Target, a nucleotidyltransferase from Phycisphaerae: MVKQELTTRLRTAIEHSPYRPSIKSVAVFGSHLHGTAGPDSDIDVLIDFTPEATIGLLEFIEIQEQLTAALGRKVDLLTPQSLSKYFRNQVLHEAQPVYEA

Starting antibody Fv: VH: DVQLQESGPSLVKPSQTLSLTCSVTGDSVTSGLWSWIRKFPGNRLEYMGYVNFDGDATYNPSLKSRISITRDTSKNQYYLDLNSVTTEDTATYYCANSLNEYWGQGTLVTVSA VL: DIVLTQSPATLSVTPGNSVSLSCRASQSVSSLLHWYQQKSHESPRLLIKYASTLHSGIPSRFRGRGRGTRFRLSINSVETEDFGMYFCQQIMSNNRTFGGGTKLEIK

In silico complex, binder last:
């Protein structure tokens, strides 16, 4: 399971984000979910946007950079659609929710 | 409502270690970055470093050999230790949360014989 | 380290007039730049986060803009309580450096 400190910090960063109105949900997956994270491990974050959101590549990169700054640890930001079709259902099932609009 | 308060000595002798405490209420020191920042005479601000949610610290490279930032989660406090101080370390020391939304009141530390 | 150069060092203005303060970064910081006000005997106060987002409780006469290496803070119709020091800070790198500041003073 993801450490409480990480989920609390990530939720707070999302709640105070300039992009919060466009964010539908946020979850953590990867090494932090499975307890295999090293000291320099990226934080794998799954983000889904509201249907009315207009998030392009520049905005997406900004969200990733802002979360990285807020957490002091590199965030690897992904959408469900950017996941491999082979892994998508497994990741969506296993990911631990952190924020829901 | 998050509040931060610095505490520690106002006078430290050269070559000694400057030790300050930041007491945090309204949030947990385990839930973000917690920073130390100082303001020199002449209004120059210097970022000193932070302790992260997992207890790791990152430091200003110019201070790296003599600075330590730690925390005590049971007291909800984090600390600054600055070794081998000189008169050039005379400054007002601030604690602040990760994106500097909340700052302590600041504490003036004078380094003098 | 990322160096932030603020200009001018001092800006004299009559209340009611508008001003613009500059912060230039030695390399791109994307939008990861904050602006602070510090009045005499007070702690710094966050004004603008992420280059252009007004912090909660800050009057709308403050406006931030910029991306990359060039940033500006504008104060529309300066009020007497606005005089003091203004600092930019980048949060792109782990050593979250500040600019040298601009002193806003009454003309």
């Amino acid at each position: 399971m993801v450490k409480q400190e990480l989920t609390t910090r990530l939720r707070t960063a999302i709640e105070h984000s300039p992009y919060r109105p466009s964010i539908k949900s946020v979850a953590v997956f990867g090494s932090h979910l499975h307890g295999t994270a090293g000291p320099d491990s990226d934080i794998d974050v799954l983000i889904d946007f509201t249907p009315e959101a207009t998030i392009g590549l520049l905005e997406f990169i900004e969200i990733q950079e802002q979360l990285t700054a807020a957490l002091g640890r590199k965030v690897d930001l992904l959408t469900p659609q950017s996941l491999s079709k082979y892994f998508r259902n497994q990741v969506l099932h296993e990911a631990q929710p952190v924020y829901e609009a | 409502d998050v509040q931060l308060q610095e505490s520690g000595p106002s006078l430290v002798k050269p070559s000694q270690t400057l030790s300050l405490t930041c007491s945090v209420t309204g949030d947990s020191v385990t839930s973000g970055l917690w920073s130390w920042i100082r303001k020199f005479p002449g209004n120059r601000l210097e970022y000193m470093g932070y302790v992260n949610f997992d207890g790791d610290a990152t430091y200003n490279p110019s201070l790296k050999s003599r600075i330590s930032i730690t925390r005590d989660t049971s007291k909800n406090q984090y600390y600054l230790d600055l070794n081998s101080v000189t008169t050039e370390d005379t400054a007002t020391y601030y604690c602040a949360n990760s994106l500097n939304e909340y700052w302590g009141q600041g504490t003036l530390v004078t380094v003098s014989a | 380290d990322i160096v932030l150069t603020q200009s001018p060092a001092t800006l004299s203005v009559t209340p009611g007039n508008s001003v613009s303060l500059s912060c230039r970064a030695s390399q791109s910081v994307s939008s990861l730049l904050h602006w602070y006000q510090q009045k005499s005997h007070e702690s710094p106060r966050l004004l603008i986060k992420y280059a252009s987002t007004l912090h909660s409780g800050i009057p709308s006469r403050f406006r931030g803009r910029g991306r990359g290496t060039r940033f500006r803070l504008s104060i529309n119709s300066v009020e007497t309580e606005d005089f003091g020091m203004y600092f930019c800070q980048q949060i792109m790198s782990n050593n979250r450096t500040f600019g040298g500041g601009t002193k806003l003073e009454i003309k």

Binder residues are labelled HC (heavy chain) or LC (light chain), and unlabelled residues belong to the target. Numbering is sequential along each chain. All structures and outcomes here were computed, and none was measured.

The site centred on a helical stretch from Glu62 to Leu71 and the loop residues Gly72 and Arg73 that followed it. The heavy chain covered the end of this helix, the loop, and nearby Glu5 and Leu6. The light chain lay along Glu62, Glu65, Gln66 and Ala69 and reached Pro18. Each mutant was built on and compared with the reference, the best design so far, initially the starting Fv.

## Mutant 1: HC L33F

With HC L33F in place, predicted binding fell sharply. HC Leu33, in CDR-H1, had rested against Gly72, and the mutant could not be placed confidently on the target. Packing against glycine means lying close to backbone, which may have left little room for a rigid ring.

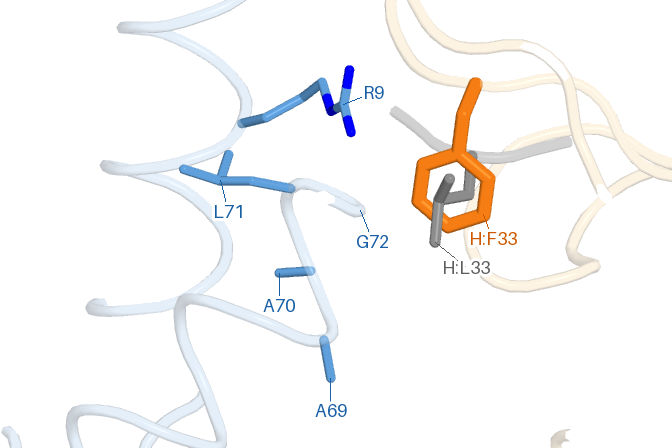
HC L33F, with the old side chain gray, the new one orange, and target Arg9 and Ala69 to Gly72 blue. In every panel, a dashed line is a polar contact in that particular model; some don't hold up in repeat predictions, and the text doesn't count them.

## Mutant 2: LC R96K

For LC R96K, modelled binding worsened. LC Arg96, in CDR-L3, had hydrogen-bonded to the Ala69 backbone, whereas lysine only grazed that residue. LC Thr53 also lost its packing against Pro18. Since the positive charge was retained, arginine's reach and hydrogen-bonding geometry probably mattered.

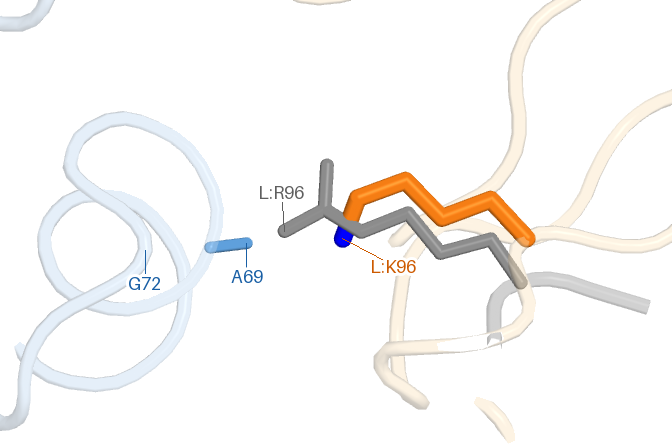
LC R96K beside target Ala69 and Gly72.

## Mutant 3: HC T30Y and HC G32R

HC T30Y with HC G32R produced much looser predicted binding than the reference. In CDR-H1, HC Thr30 had packed against Glu5 and HC Gly32 had brushed Arg9. No reliable pose emerged. Added bulk, or a positive charge close to Arg9, could have been responsible, but the mutations were not separated.

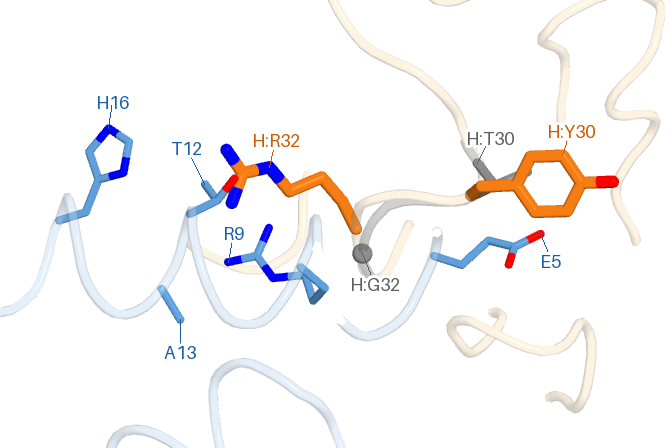
HC T30Y and HC G32R overlaid on the reference pose, near target Glu5, Arg9 and Thr12.

## Mutant 4: HC L33F and LC T53Q

Against the reference, the mutant carrying HC L33F and LC T53Q ranked far lower for predicted binding. HC Leu33 had contacted Gly72, and LC Thr53 in CDR-L2 had contacted Pro18; the new arrangement was uncertain. HC L33F had already fared badly alone, so little could be learned about the glutamine.

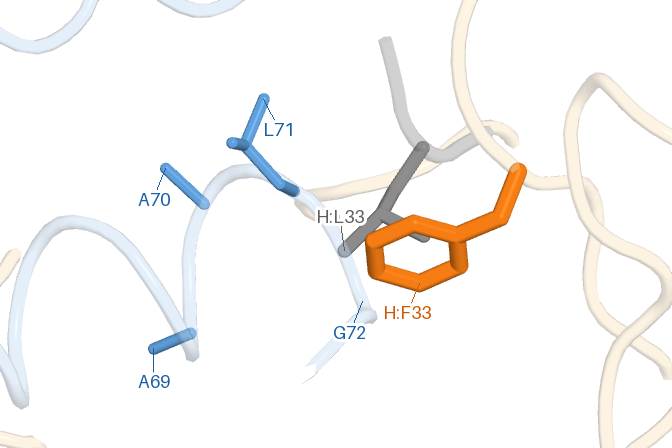
HC L33F beside target Ala69 to Gly72.

## Mutant 5: HC D54L and LC T53A

With HC D54L and LC T53A in place, computed binding dropped steeply, and no dependable pose was found. Leucine could not preserve the salt bridge from HC Asp54, in CDR-H2, to Arg73. Alanine offered Pro18 less surface than LC Thr53 had. Either loss might have contributed.

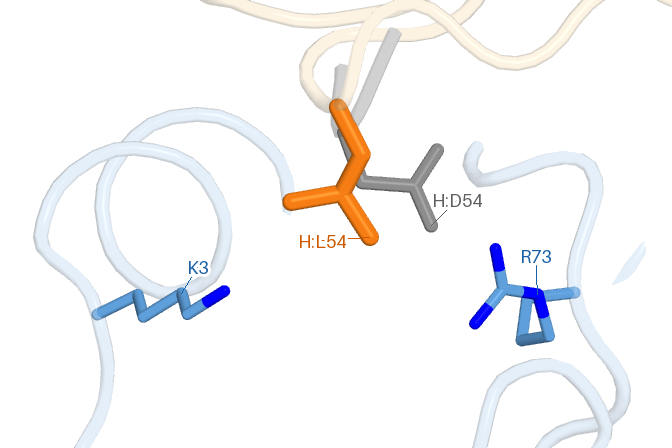
HC D54L overlaid on the reference pose, near target Lys3 and Arg73.

## Mutant 6: HC G32K and HC Y50H

The predicted consequence of HC G32K with HC Y50H was much worse binding. HC Gly32 had only skimmed Arg9, as HC Tyr50 in CDR-H2 had Gly72, and the mutant's placement was unresolved. A long, positive side chain near Arg9 was again a plausible problem, though histidine's share remained unknown.

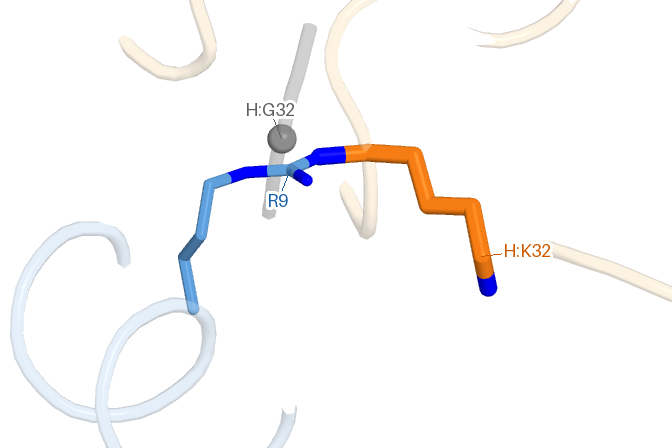
HC G32K beside target Arg9.

## Mutant 7: HC L33H

HC L33H gave far looser modelled binding than the reference. Histidine still packed against Gly72, and HC Tyr50 now did too. However, HC Phe53 lost contact with Glu5, LC Ser30 its hydrogen bond to Glu65, and LC Thr53 its packing against Pro18. Losses on both chains suggested that fitting a ring here shifted the whole Fv.

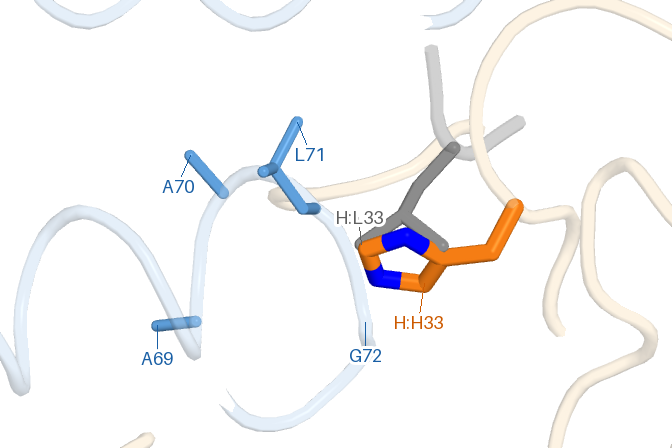
HC L33H beside target Ala69 to Gly72.

## Mutant 8: LC R96N

Benchmarked against the reference, LC R96N ranked far lower for predicted binding. No confident placement was obtained. Asparagine can donate hydrogen bonds, but it is neutral and much shorter than arginine, and probably could not reach the Ala69 backbone as LC Arg96 had.

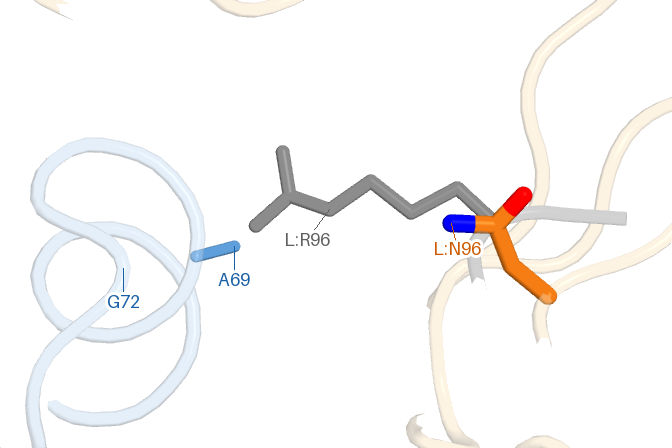
LC R96N overlaid on the reference pose, near target Ala69 and Gly72.

## Mutant 9: HC Y50S

With HC Y50S in place, predicted binding stayed about level. HC Tyr50 had made only marginal contact with Gly72, and serine made no consistent target contact. The ring appeared to contribute little in this background. The mutation was not carried forward.

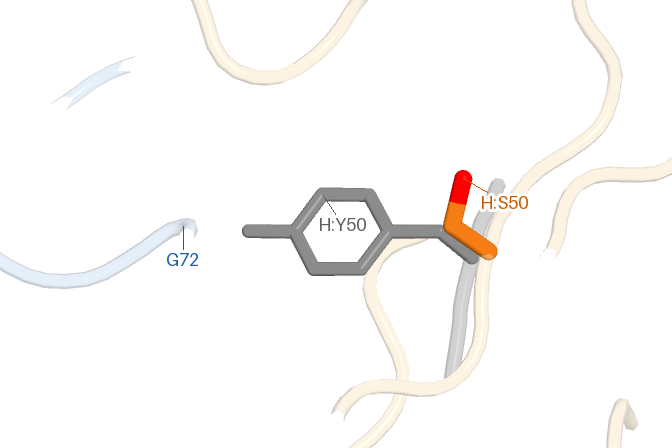
HC Y50S beside target Gly72.

## Mutant 10: HC L33N and LC R96W

For HC L33N combined with LC R96W, computed binding worsened greatly. The original residues had supplied packing against Gly72 and a hydrogen bond to the Ala69 backbone, respectively, and the mutant had no trustworthy pose. Losing LC Arg96 might have been enough, so asparagine at HC position 33 could not be judged.

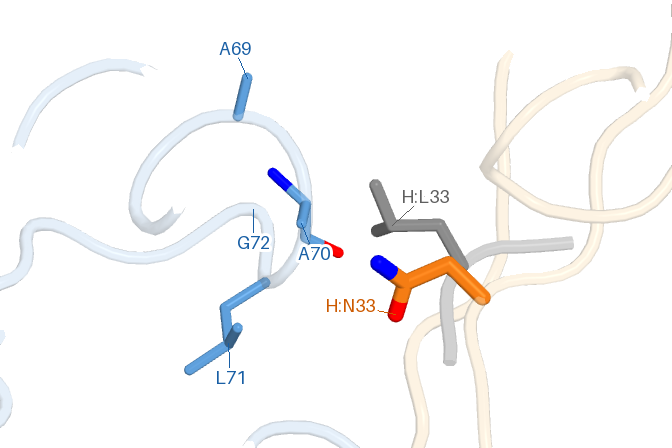
HC L33N overlaid on the reference pose, near target Ala69 to Gly72.

## Mutant 11: HC S98A and LC I91A

HC S98A with LC I91A produced much looser predicted binding than the reference. HC Ser98, in CDR-H3, had lightly touched Arg9 and Ala70, while LC Ile91, in CDR-L3, had packed against Ala69. The pair removed a hydroxyl and some hydrophobic surface beside the helix, but without a reliable pose neither could be singled out.

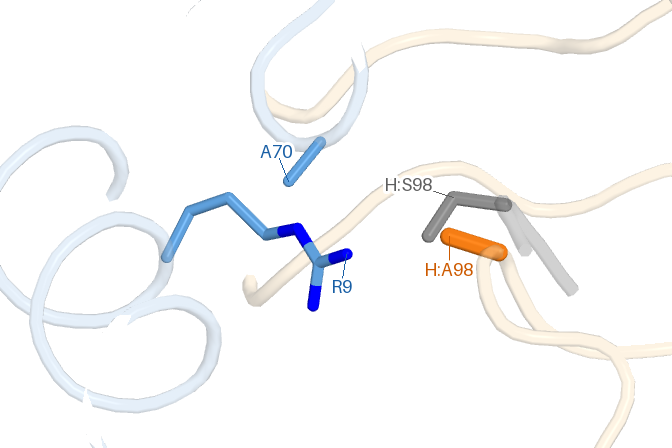
HC S98A beside target Arg9 and Ala70.

## Mutant 12: HC L33Q and LC M92R

Against the reference, the mutant carrying HC L33Q and LC M92R ranked higher for predicted binding. Where HC Leu33 had packed against Gly72, glutamine hydrogen-bonded to the backbone of Ala69 and Ala70. In CDR-L3, LC Met92 had scarcely reached Glu65, whereas arginine formed a salt bridge with it. HC Phe53 gained packing against Arg9 and Leu71, although HC Asn52 lost its bond to the Gly72 backbone and LC Ile91 its contact with Ala69.

A flexible amide plausibly suited the carbonyls exposed at a helix end, and arginine complemented the acidic side of that helix. Their separate contributions were unknown. Both mutations were carried forward in the new reference.

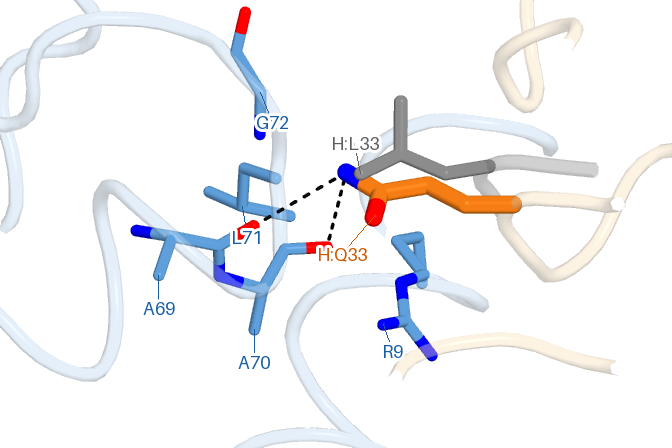
HC L33Q beside target Arg9 and Ala69 to Gly72.

## Mutant 13: HC S98I

With HC S98I in place, predicted binding rose. In the current reference HC Ser98 had hydrogen-bonded to Arg9; isoleucine instead made glancing contact with Ala69 through Gly72. HC Gln33 gained packing against Arg9 and exchanged its backbone bond to Ala69 for one to Leu71, and HC Ser31 gained contact with Glu5. HC Phe53 lost its packing against Leu71, and HC Asp56 its salt bridge to Arg73.

Isoleucine's own light contacts did not readily explain the gain, though it may have filled space and helped seat its neighbours. This mutant became the reference.

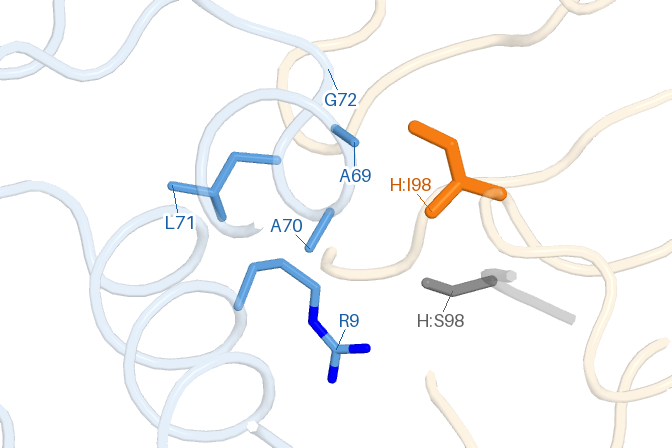
HC S98I beside target Arg9 and Ala69 to Gly72.

## Mutant 14: HC F53E and LC I91Y

The modelled consequence of HC F53E with LC I91Y was much worse binding, with no convincing pose. HC Phe53, in CDR-H2, had lain across Glu5, Leu6 and Arg9, and LC Ile91 was back against Ala69 in this reference. Glutamate replaced aromatic surface with negative charge near Glu5, while tyrosine may have crowded the helix. Either could have caused the drop.

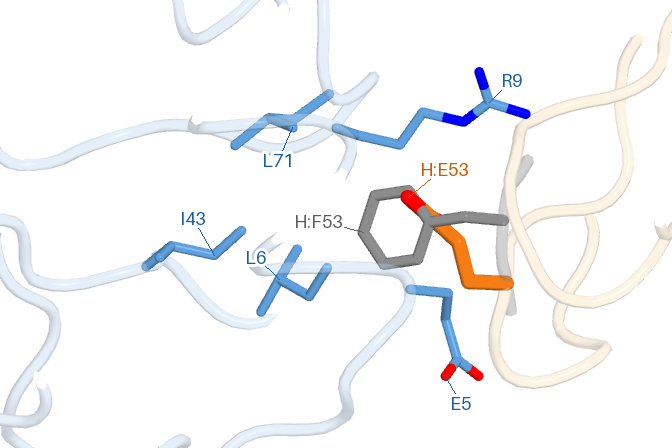
HC F53E near target Glu5, Leu6, Arg9 and Leu71.

## Mutant 15: HC N52E

HC N52E gave far looser computed binding than the reference, in which HC Asn52 of CDR-H2 hydrogen-bonded to the backbone of Leu71 and, once again, Gly72. The mutant could not be positioned reliably. Glutamate is longer, charged and lacks the amide donor, so it was probably a poor partner for backbone carbonyls.

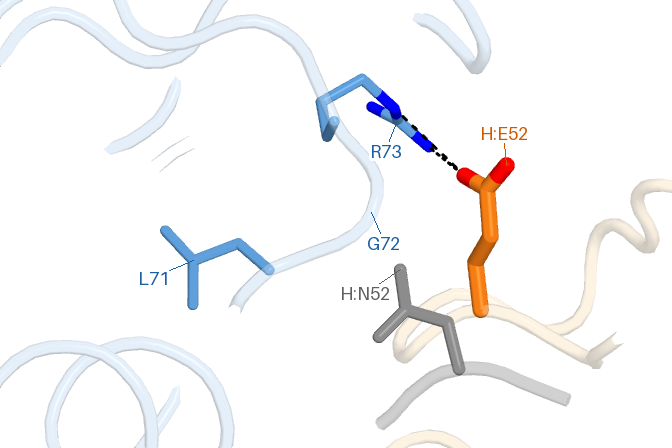
HC N52E beside target Leu71, Gly72 and Arg73.

## Mutant 16: HC Y50W and LC S31L

Benchmarked against the reference, HC Y50W with LC S31L ranked lower for predicted binding. HC Tyr50 by now packed against Gly72 and hydrogen-bonded to its backbone, and tryptophan did the same. In CDR-L1, LC Ser31 had brushed Glu62 and Gln66, whereas leucine packed against Tyr19 and Glu62.

HC Asp56 regained its salt bridge to Arg73, but packing was lost between HC Ser31 and Glu5, LC Thr53 and Pro18, and LC Arg96 and Ala69. These losses may have outweighed the gains, and could not be assigned to either mutation.

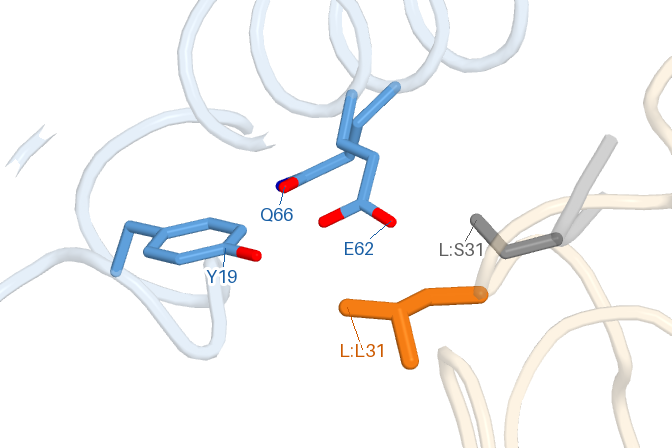
LC S31L beside target Tyr19, Glu62 and Gln66.

## Mutant 17: HC D54E and LC R96Y

With HC D54E and LC R96Y in place, predicted binding fell sharply and the pose became uncertain. Glutamate kept the charge with which HC Asp54 had paired with Arg73, but on a longer side chain. Tyrosine replaced an arginine that both packed against Ala69 and bonded to its backbone, chemically the more drastic change.

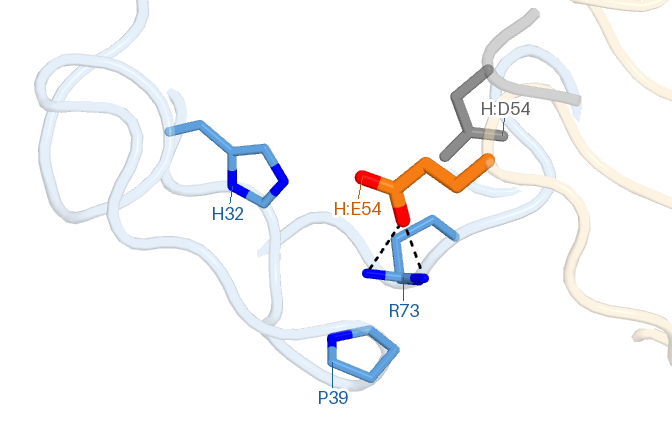
HC D54E near target His32, Pro39 and Arg73.

## Mutant 18: LC R96Y

For LC R96Y alone, modelled binding worsened greatly, again without a dependable pose. A stiff, neutral ring apparently could not reproduce arginine's hold on Ala69. This mutation was sufficient to account for the previous result, leaving the effect of HC D54E unknown.

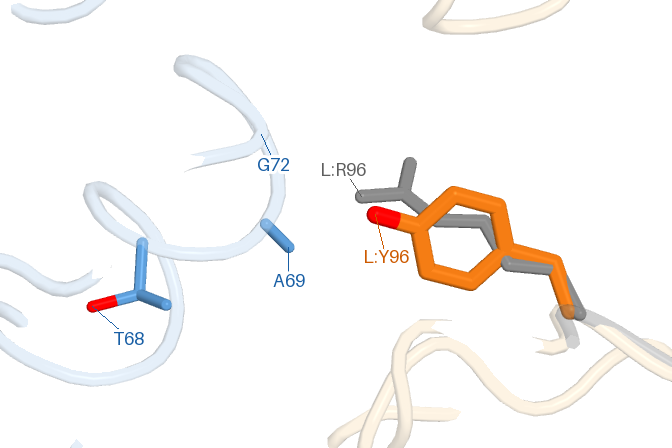
LC R96Y overlaid on the reference pose, near target Thr68, Ala69 and Gly72.

## Final design

The best design overall was mutant 13: VH: DVQLQESGPSLVKPSQTLSLTCSVTGDSVTSGQWSWIRKFPGNRLEYMGYVNFDGDATYNPSLKSRISITRDTSKNQYYLDLNSVTTEDTATYYCANILNEYWGQGTLVTVSA VL: DIVLTQSPATLSVTPGNSVSLSCRASQSVSSLLHWYQQKSHESPRLLIKYASTLHSGIPSRFRGRGRGTRFRLSINSVETEDFGMYFCQQIRSNNRTFGGGTKLEIK

It carried HC L33Q, HC S98I and LC M92R, ranked far above the starting Fv for predicted binding, and had a confidently modelled interface. Its outlying contacts included salt bridges from HC Asp27 to Arg9 and from framework LC Arg67 to Glu62, and a hydrogen bond from framework LC Lys49 to the His16 backbone.

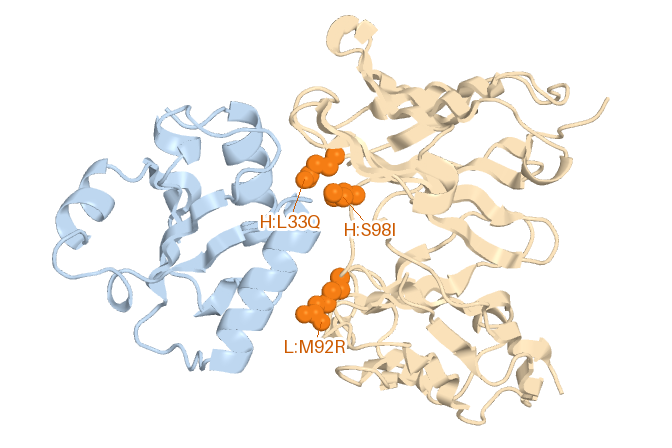
The final complex, with the target pale blue, the binder pale orange, and side chains that differ from the start as orange spheres.

## What the predictions favored

The predictions favored hydrogen-bond donors around the exposed backbone from Ala69 to Gly72: arginine at LC 96, asparagine at HC 52 and glutamine at HC 33. Single mutations supported the first two, while the glutamine arrived together with LC Arg92. Beside them, hydrophobic isoleucine was preferred to serine at HC 98. HC Tyr50 also bonded to this backbone in the final design, though it had been dispensable in the starting Fv.

Around that centre, the favored design matched the target's charges, with LC Arg67 and LC Arg92 facing Glu62 and Glu65, and HC Asp27 and HC Asp54 facing Arg9 and Arg73. Aromatic and aliphatic packing came from HC Phe53 on Glu5, Leu6 and Arg9, from LC Tyr50 on Pro18, and from LC Leu32, LC Ile91 and HC Leu99 along the helix. These roles rested on modelled contacts or paired mutations.

The clearest things to avoid were rings at HC 33, glutamate at HC 52, and replacing LC Arg96, even with lysine. Long, positive side chains at HC 32 and replacements of HC Phe53, HC Asp54 or LC Ile91 also accompanied much weaker predicted binding, but were tried only alongside other mutations.